Target, small ribosomal subunit protein bS16 from Chloroflexota: MIKLRLRRTGSKKRPSYRIVVAPSTAPRDGRFLEIVGYYNPLNDPPTVSVKEARLFHWLSVGGQMTDSLKRILKYHGTIERYNLFKSGELTKEDLDVDTDKEGKVAESTETEVSEVEAPEIEMPEVELPTSG

Starting nanobody, numbered sequentially along the chain: QVQLVESGGGLVQAGASLRLSCAASGSIDDDDLERVGWYRQAPGKQRELVAAIDVIVDAENYADSVKGRFTISRDRAKNMVYLQMNSLKPEDTAVYYCNFRIREKYGYEDSWGQGTQVTVSS

The two are predicted to dock like this:
């Protein structure tokens, strides 16, 4: 089972959060499959950034959001847009249109880091937690 | 509607402590509450954030000038918000306002108290 949840990336003094996709069997602070956005509670108003195409993909394959994430995305308007996407009123081409600030979804972080974020073991067991 | 009543202000000497309280009355559903906090306004200055709690993730936010000296907390069951102010300085002199940010269908509404004066003499 796949969960979408908040993972703190900031310090206690300056908290910020990534919106992450993780297996439900993974610990809260453990491995995640993908970063699909972020939430900064310190701005006024708080800022929310989402990669809609990736978020909607994970929701459509049965990913479950925590209550906190649902609240954030509801007031950001993302839940309403997801409903429009499910109904067909929005298509893939309508997603992430005005996200130039975050539209660089794969060019710096994911291209370079996500494949090497796995443990130093590059063999077939890189994602298999042999101990758990 | 939410009504906010502040208390605990006063005149103190530098180095002293004060504890501000904010009592919220009316029907408040925690699912409607986005943020609680304290702001202050010194004469001739704009109102500034002192401390806040983002209720969704329980994140605390402090102005740099008060970090390590002030602590925000809340009692959810009693709808109370507190500001413990330690090691007060003359530059902390201001009117302090309690703020509740409440979600509405089209965004949010800020509720404010009438303010309580804190005066710190040297």
């Amino acid at each position: 089972m796949i969960k979408l949840r908040l993972r703190r990336t900031g310090s206690k003094k300056r908290p910020s959060y990534r919106i992450v996709v993780a297996p439900s069997t993974a610990p809260r602070d453990g491995r995640f499959l993908e970063i699909v956005g972020y939430y900064n509670p310190l701005n006024d108003p708080p800022t929310v950034s989402v990669k809609e195409a990736r978020l909607f993909h994970w929701l459509s394959v049965g990913g479950q959001m925590t209550d906190s994430l649902k609240r954030i995305l509801k007031y950001h308007g993302t839940i309403e847009r997801y409903n429009l996407f499910k109904s067909g009123e929005l298509t893939k081409e309508d997603l992430d249109v005005d996200t130039d600030k975050e539209g660089k979804v794969a060019e710096s972080t994911e291209t370079e880091v996500s494949e090497v974020e796995a443990p130093e073991i590059e063999m077939p067991e890189v994602e298999l937690p042999t101990s758990g | 509607q939410v009504q906010l009543v502040e208390s605990g202000g006063g005149l103190v000497q530098a180095g002293a402590s004060l504890r501000l309280s904010c009592a919220a009355s009316g029907s408040i559903d925690d699912d409607d509450l986005e943020r609680v906090g304290w702001y202050r306004q010194a004469p001739g200055k704009q109102r500034e954030l002192v401390a806040a709690i983002d209720v969704i993730v329980d994140a605390e936010n402090y102005a740099d000038s008060v970090k390590g000296r002030f602590t925000i907390s809340r009692d959810r069951a009693k709808n109370m918000v507190y500001l413990q102010m330690n090691s007060l300085k003359p530059e902390d002199t201001a009117v302090y306002y309690c703020n509740f940010r409440i979600r509405e269908k089209y965004g949010y509404e800020d509720s404010w108290g009438q303010g309580t004066q804190v005066t710190v003499s040297s």

All structures and outcomes here are computed predictions, and none has been measured.

## Variant 1: positions 106 and 107

With lysine in place of Tyr106 and arginine in place of Gly107, both in the binder's CDR3, predicted affinity rises. Neither original residue has a steady contact. Lys106 forms a salt bridge with Glu80 on a target helix, while Arg107 finds no lasting partner. The new charge pair is the likelier cause, although the changes are not tested separately. Both carry forward.

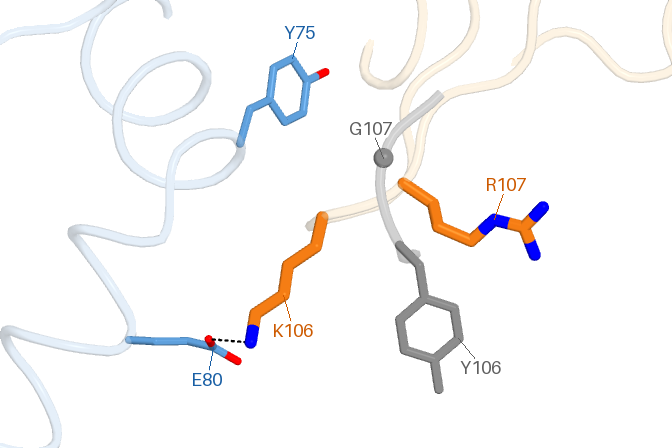
Lys106 and Arg107 near target Tyr75 and Glu80, with old side chains in gray, new ones in orange and target residues in blue. Dashes in these pictures mark polar contacts in a single prediction; some don't hold up in repeat predictions, and the text doesn't count them.

## Variant 2: positions 54 and 103

Lysine in place of both Asp54 in CDR2 and Arg103 in CDR3 is predicted to be strongly deleterious. In the incumbent, Asp54 hydrogen-bonds to target Tyr39 and rests against that ring and Pro41. Arg103 lies along target Tyr75 and bonds to its backbone. The variant has no reliable placement, so the cause is uncertain, but lysine can neither accept a hydrogen bond as aspartate does nor offer arginine's flat face. The incumbent stays.

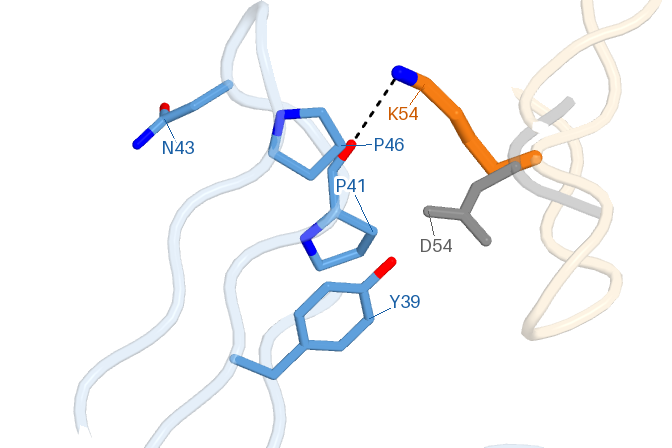
Lysine in place of Asp54, with target Tyr39, Pro41, Asn43 and Pro46.

## Variant 3: positions 33 and 101

Predicted affinity falls sharply with isoleucine in place of Leu33 in CDR1 and histidine in place of Arg101 in CDR3, and neither is kept. Leu33 bonds to target Arg71 through its backbone, which isoleucine could in principle also do. Arg101 forms a salt bridge with Asp44 in a target loop, a poor role for the shorter, mostly uncharged histidine. That loss is the more obvious suspect, though no dependable complex emerges to check it.

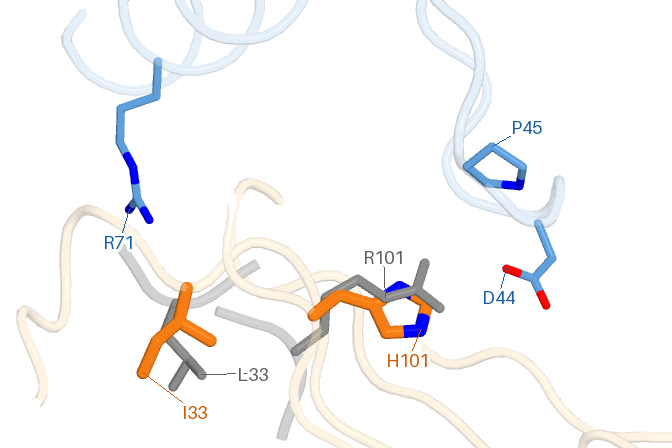
His101 and Ile33 replacing arginine and leucine, with target Asp44, Pro45 and Arg71.

## Variant 4: positions 56 and 103

Valine in place of Ile56 in CDR2, with phenylalanine in place of Arg103, is predicted to be beneficial. Val56 retains the backbone hydrogen bond to target Ser68 and the contacts with Ser68 and Ile72, and touches Arg71 instead of Tyr75. Phe103 gives up arginine's hydrogen bond but still lies against target Tyr75. The binder repositions, bringing its Tyr108 against target Pro45 and Tyr75. More aromatic packing around Tyr75 may explain the gain, though neither change can be credited alone. Both join the incumbent.

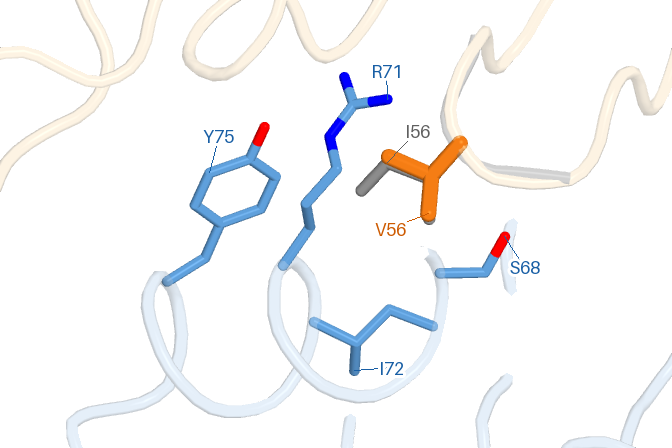
Valine in place of Ile56, with the old binder overlaid on the new pose beside target Ser68, Arg71, Ile72 and Tyr75.

## Variant 5: positions 103 and 108

Glycine in place of Phe103 and arginine in place of Tyr108 have a strongly negative predicted effect. The pair removes both CDR3 rings that meet target Tyr75, one of which also covers Pro45. Glycine has no side chain to pack, and arginine brings charge to a largely nonpolar patch, which may be why the binder finds no convincing position. The incumbent is unchanged.

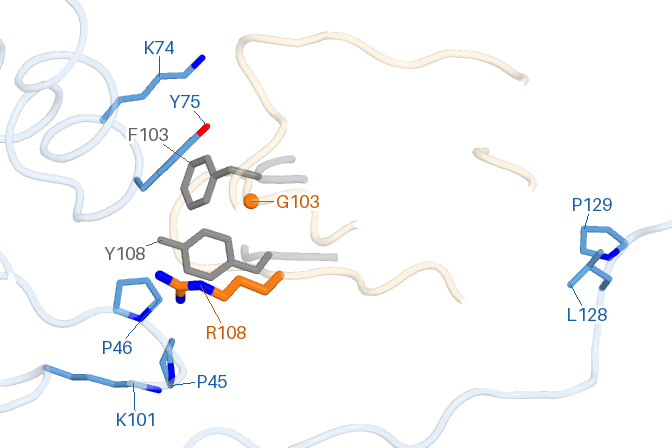
Gly103 and Arg108 replacing the aromatic residues, near target Pro45, Pro46, Lys74 and Tyr75.

## Variant 6: positions 54 and 101

Glycine in place of Asp54, together with glutamine in place of Arg101, is predicted to be highly damaging and is dropped. Glycine cannot supply the side-chain hydrogen bond to target Tyr39 or the same contact with Pro41, and neutral glutamine cannot form a salt bridge with Asp44. Either loss could account for the absence of a well-defined complex.

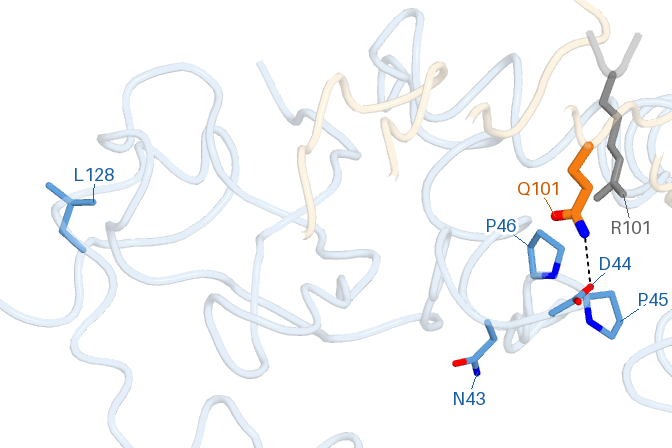
Glutamine in place of Arg101, with target Asn43, Asp44, Pro45 and Pro46.

## Variant 7: positions 103 and 110

With serine in place of Phe103 and glutamate in place of Asp110, both in CDR3, predicted affinity falls steeply. No reliable arrangement is found. Asp110 has no stable contact and its replacement is conservative, so suspicion rests on small, polar serine, which offers target Tyr75 little surface. Neither change is retained.

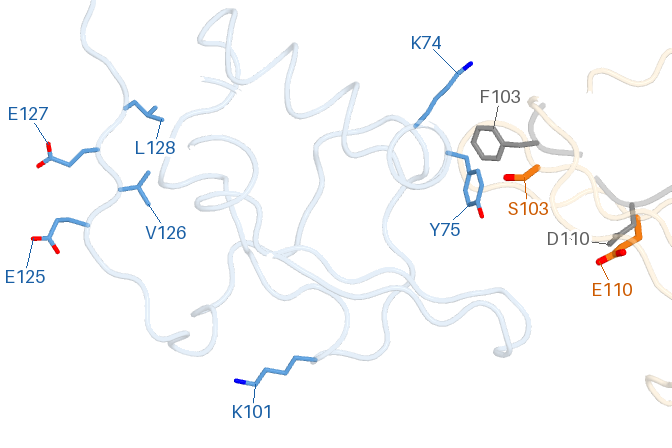
Ser103 and Glu110 replacing phenylalanine and aspartate, with target residues including Lys74 and Tyr75.

## Variant 8: positions 61 and 108

The predicted effect of glutamate in place of Asn61 in CDR2 and serine in place of Tyr108 is negative. Asn61 sits against target Leu42, which Glu61 only grazes. Ser108 loses target Pro45 and hardly reaches Tyr75. As the binder moves, its Glu34 leaves target Pro46 and its Val56 loses the bond to Ser68. Thinner packing at both sites plausibly explains the decline, and the incumbent stands.

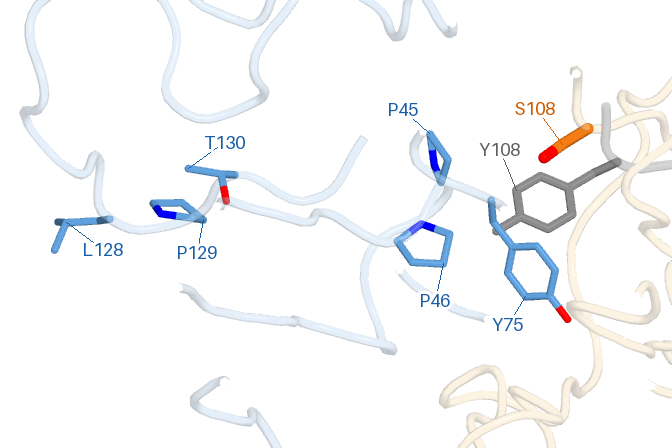
Serine in place of Tyr108, near target Pro45, Pro46 and Tyr75.

## Variant 9: positions 35 and 61

Methionine in place of both Arg35 in CDR1 and Asn61 is predicted to be severely deleterious. Arg35 pairs with target Asp44 and hydrogen-bonds to the backbone of Asn43, and methionine reproduces neither interaction. Met61 might suit target Leu42 chemically, but the complex is too uncertain to show this. The lost charge is a plausible cause, and both changes are discarded.

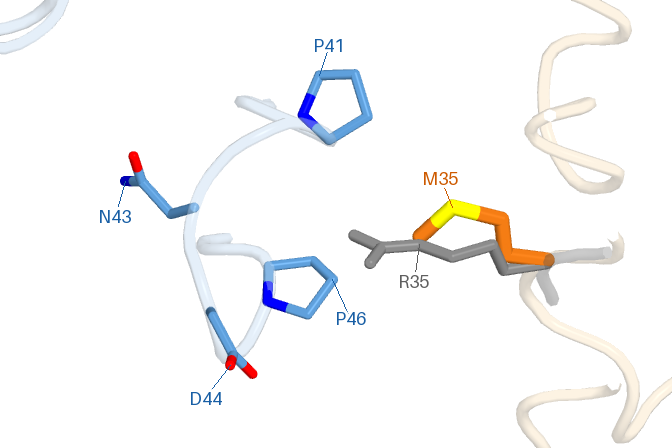
Methionine in place of Arg35, with target Pro41, Asn43, Asp44 and Pro46.

## Variant 10: positions 31 and 103

Predicted affinity falls far below the incumbent's with phenylalanine in place of Asp31 in CDR1 and proline in place of Phe103. Asp31 bonds through its backbone to target Arg71 and Tyr75, and a bulky ring could disturb that geometry. Proline removes the aromatic contact with Tyr75 and constrains the CDR3 backbone. With no trustworthy pose, these explanations cannot be separated. The incumbent remains.

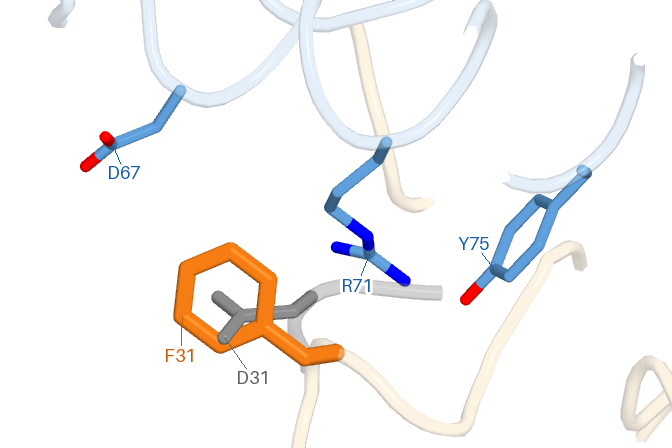
Phenylalanine in place of Asp31, with target Asp67, Arg71 and Tyr75.

## Variant 11: positions 59 and 108

Valine in place of Ala59 in CDR2 and phenylalanine in place of Tyr108 are together predicted to be advantageous. Ala59 touches only target Pro41. After the binder resettles, Val59 reaches Pro15 and Tyr17 on a target strand as well as Pro41 and Leu42 in the loop. Phe108 keeps target Tyr75 but releases Pro45. Fuller coverage of the nonpolar patch by valine is the apparent advantage, though it is not isolated. This variant becomes the incumbent.

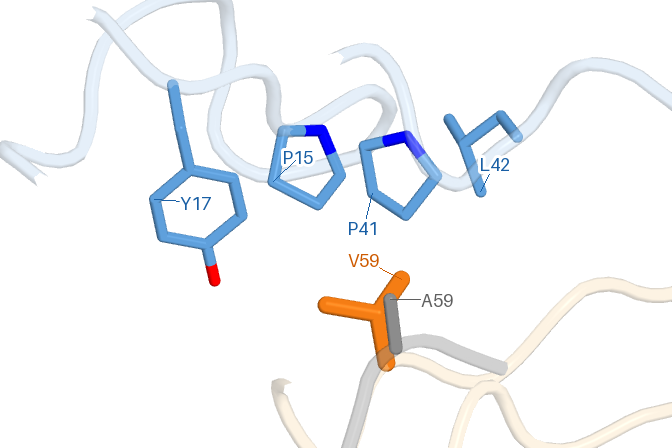
Valine in place of Ala59, with target Pro15, Tyr17, Pro41 and Leu42.

## Variant 12: positions 32 and 34

With asparagine in place of Asp32 and aspartate in place of Glu34, both in CDR1, the predicted effect is negative. The salt bridge from position 32 to target Lys74 becomes a hydrogen bond. The shorter Asp34 keeps target Tyr75 but no longer reaches Pro46, and the shifted binder loses the contact between its Val59 and target Leu42. Charge and reach may both matter here. Neither change carries forward.

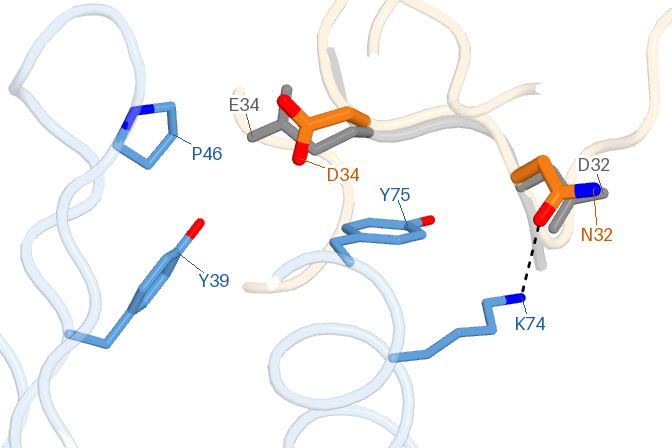
Asn32 and Asp34 replacing aspartate and glutamate, with target Tyr39, Pro46, Lys74 and Tyr75.

## Variant 13: positions 34 and 61

Aspartate in place of Glu34, now with phenylalanine in place of Asn61, is predicted to be very damaging. Asp34 again misses target Pro46. Phe61 still touches target Leu42 but cannot make the hydrogen bond to its backbone that Asn61 makes in the incumbent. The binder shifts, and its Val59 loses target Tyr17, Pro41 and Leu42. The larger fall than in variant 12 suggests that Phe61 contributes, perhaps by displacing CDR2. The incumbent holds.

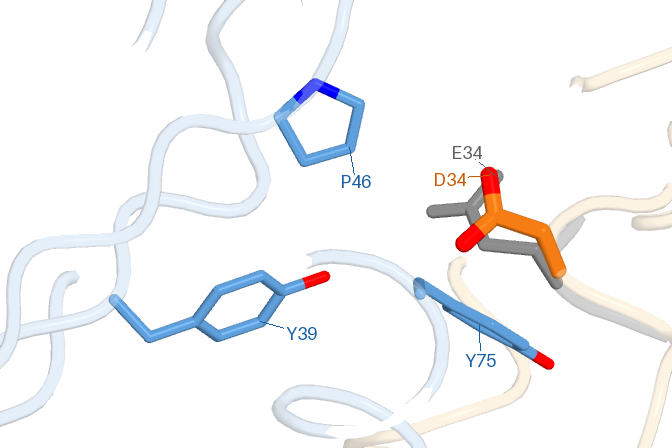
Aspartate in place of Glu34, with target Tyr39, Pro46 and Tyr75.

## Variant 14: positions 101 and 103

For leucine in place of Arg101 and tyrosine in place of Phe103, the predicted effect is strongly negative, and no credible complex forms. Tyrosine preserves the ring that lies against target Lys74 and Tyr75, whereas leucine removes the charge that pairs with Asp44. As in variants 3 and 6, losing Arg101 is a likely cause, although the added hydroxyl cannot be cleared. Both changes are set aside.

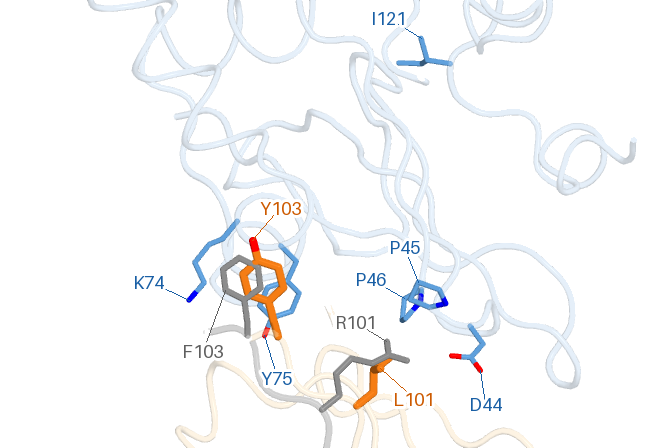
Leu101 and Tyr103 replacing arginine and phenylalanine, near target Asp44, Pro45, Lys74 and Tyr75.

## Variant 15: positions 54 and 61

Predicted affinity falls with phenylalanine in place of both Asp54 and Asn61. Phe54 meets target Pro41 and Leu42, and Phe61 meets Leu42, but the hydrogen bonds to target Tyr39 and the Leu42 backbone disappear. In the altered pose, binder Val56 gains target Tyr75, while Glu34 loses Pro46, Val57 loses Pro41 and Arg35 loses its salt bridge to Asp44. The new nonpolar contacts seem to compensate only partly, so the incumbent stays.

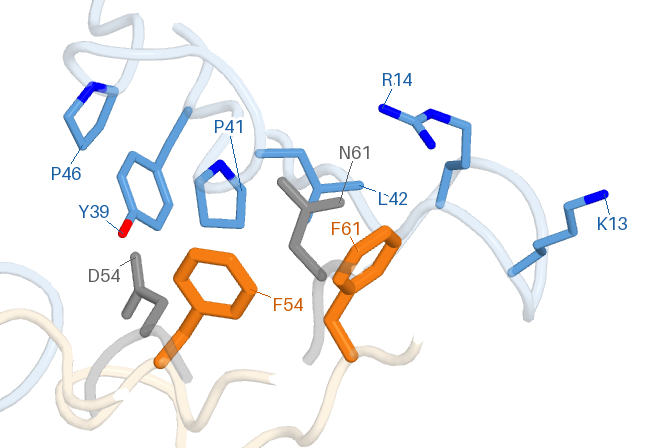
Phenylalanines in place of Asp54 and Asn61, with target residues including Tyr39, Pro41, Leu42 and Pro46.

## Variant 16: positions 33 and 61

Histidine in place of Leu33, with phenylalanine in place of Asn61, is predicted to be strongly deleterious. His33 keeps the backbone bond to target Arg71 and adds one to Tyr75. Phe61 touches target Pro41 and Leu42 but forfeits asparagine's hydrogen bond, while binder Val59 loses target Pro15 and Pro41. The ring may crowd Val59, although the contacts do not fully explain so large a fall. Neither change is kept.

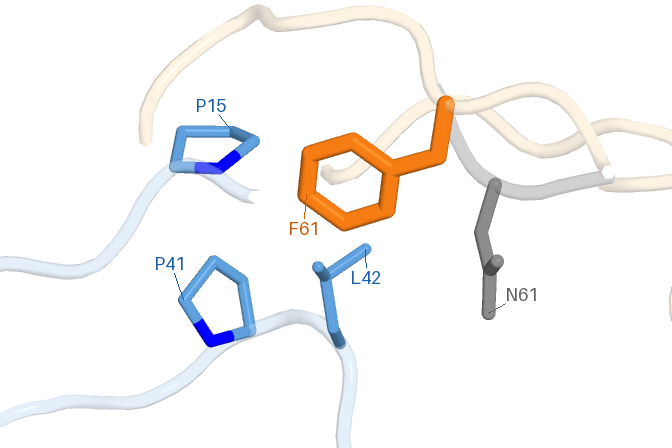
Phenylalanine in place of Asn61, with target Pro15, Pro41 and Leu42.

## The resulting design

The best design is variant 11, which carries Val56, Val59, Phe103, Lys106, Arg107 and Phe108. It is predicted to bind far better than the starting nanobody, with moderate confidence in the modelled interface.

Final sequence: QVQLVESGGGLVQAGASLRLSCAASGSIDDDDLERVGWYRQAPGKQRELVAAIDVVVDVENYADSVKGRFTISRDRAKNMVYLQMNSLKPEDTAVYYCNFRIFEKKRFEDSWGQGTQVTVSS

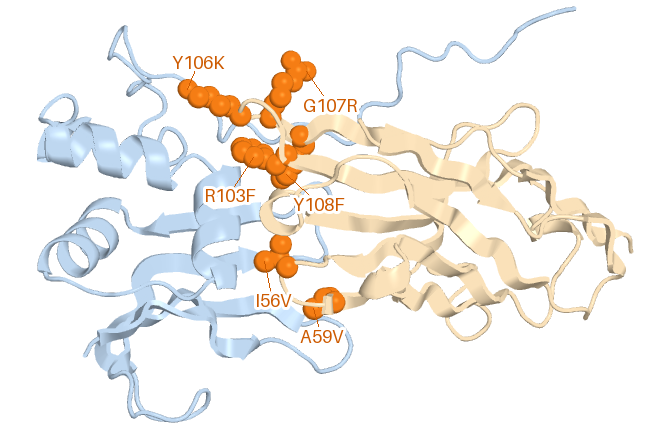
The final complex, with the target in pale blue, the binder in pale orange and side chains that differ from the start as orange spheres.

## What the target wants

Every variant changes two positions, so preferences for single residues remain inferences. The predictions favor positive charge facing target Asp44, supplied by binder Arg35 and Arg101. Every variant that replaces either arginine has a much lower predicted affinity. Along the target's helical surface, they favor binder Asp32 opposite Lys74 and Lys106 opposite Glu80.

Around target Tyr75, the predictions favor phenylalanine at binder positions 103 and 108, with Glu34 long enough to reach target Pro46 as well. The backbone of binder residues 30, 31 and 33 supplies hydrogen bonds to target Arg71, Lys74 and Tyr75, so the shape of CDR1 appears worth preserving.

In CDR2, compact nonpolar side chains are favored: Val56 against target Ser68 and Ile72, and Val57 and Val59 across the patch formed by target Pro15, Tyr17, Tyr39, Pro41 and Leu42. Beside them, binder Asp54 and Asn61 provide short polar side chains that bond to target Tyr39 and the Leu42 backbone.

The predictions argue against neutralizing the salt bridges, shortening Glu34, putting small residues at 103 or 108, or placing bulky rings at 54 and 61, where added nonpolar contact comes with the loss of hydrogen bonds and neighboring packing.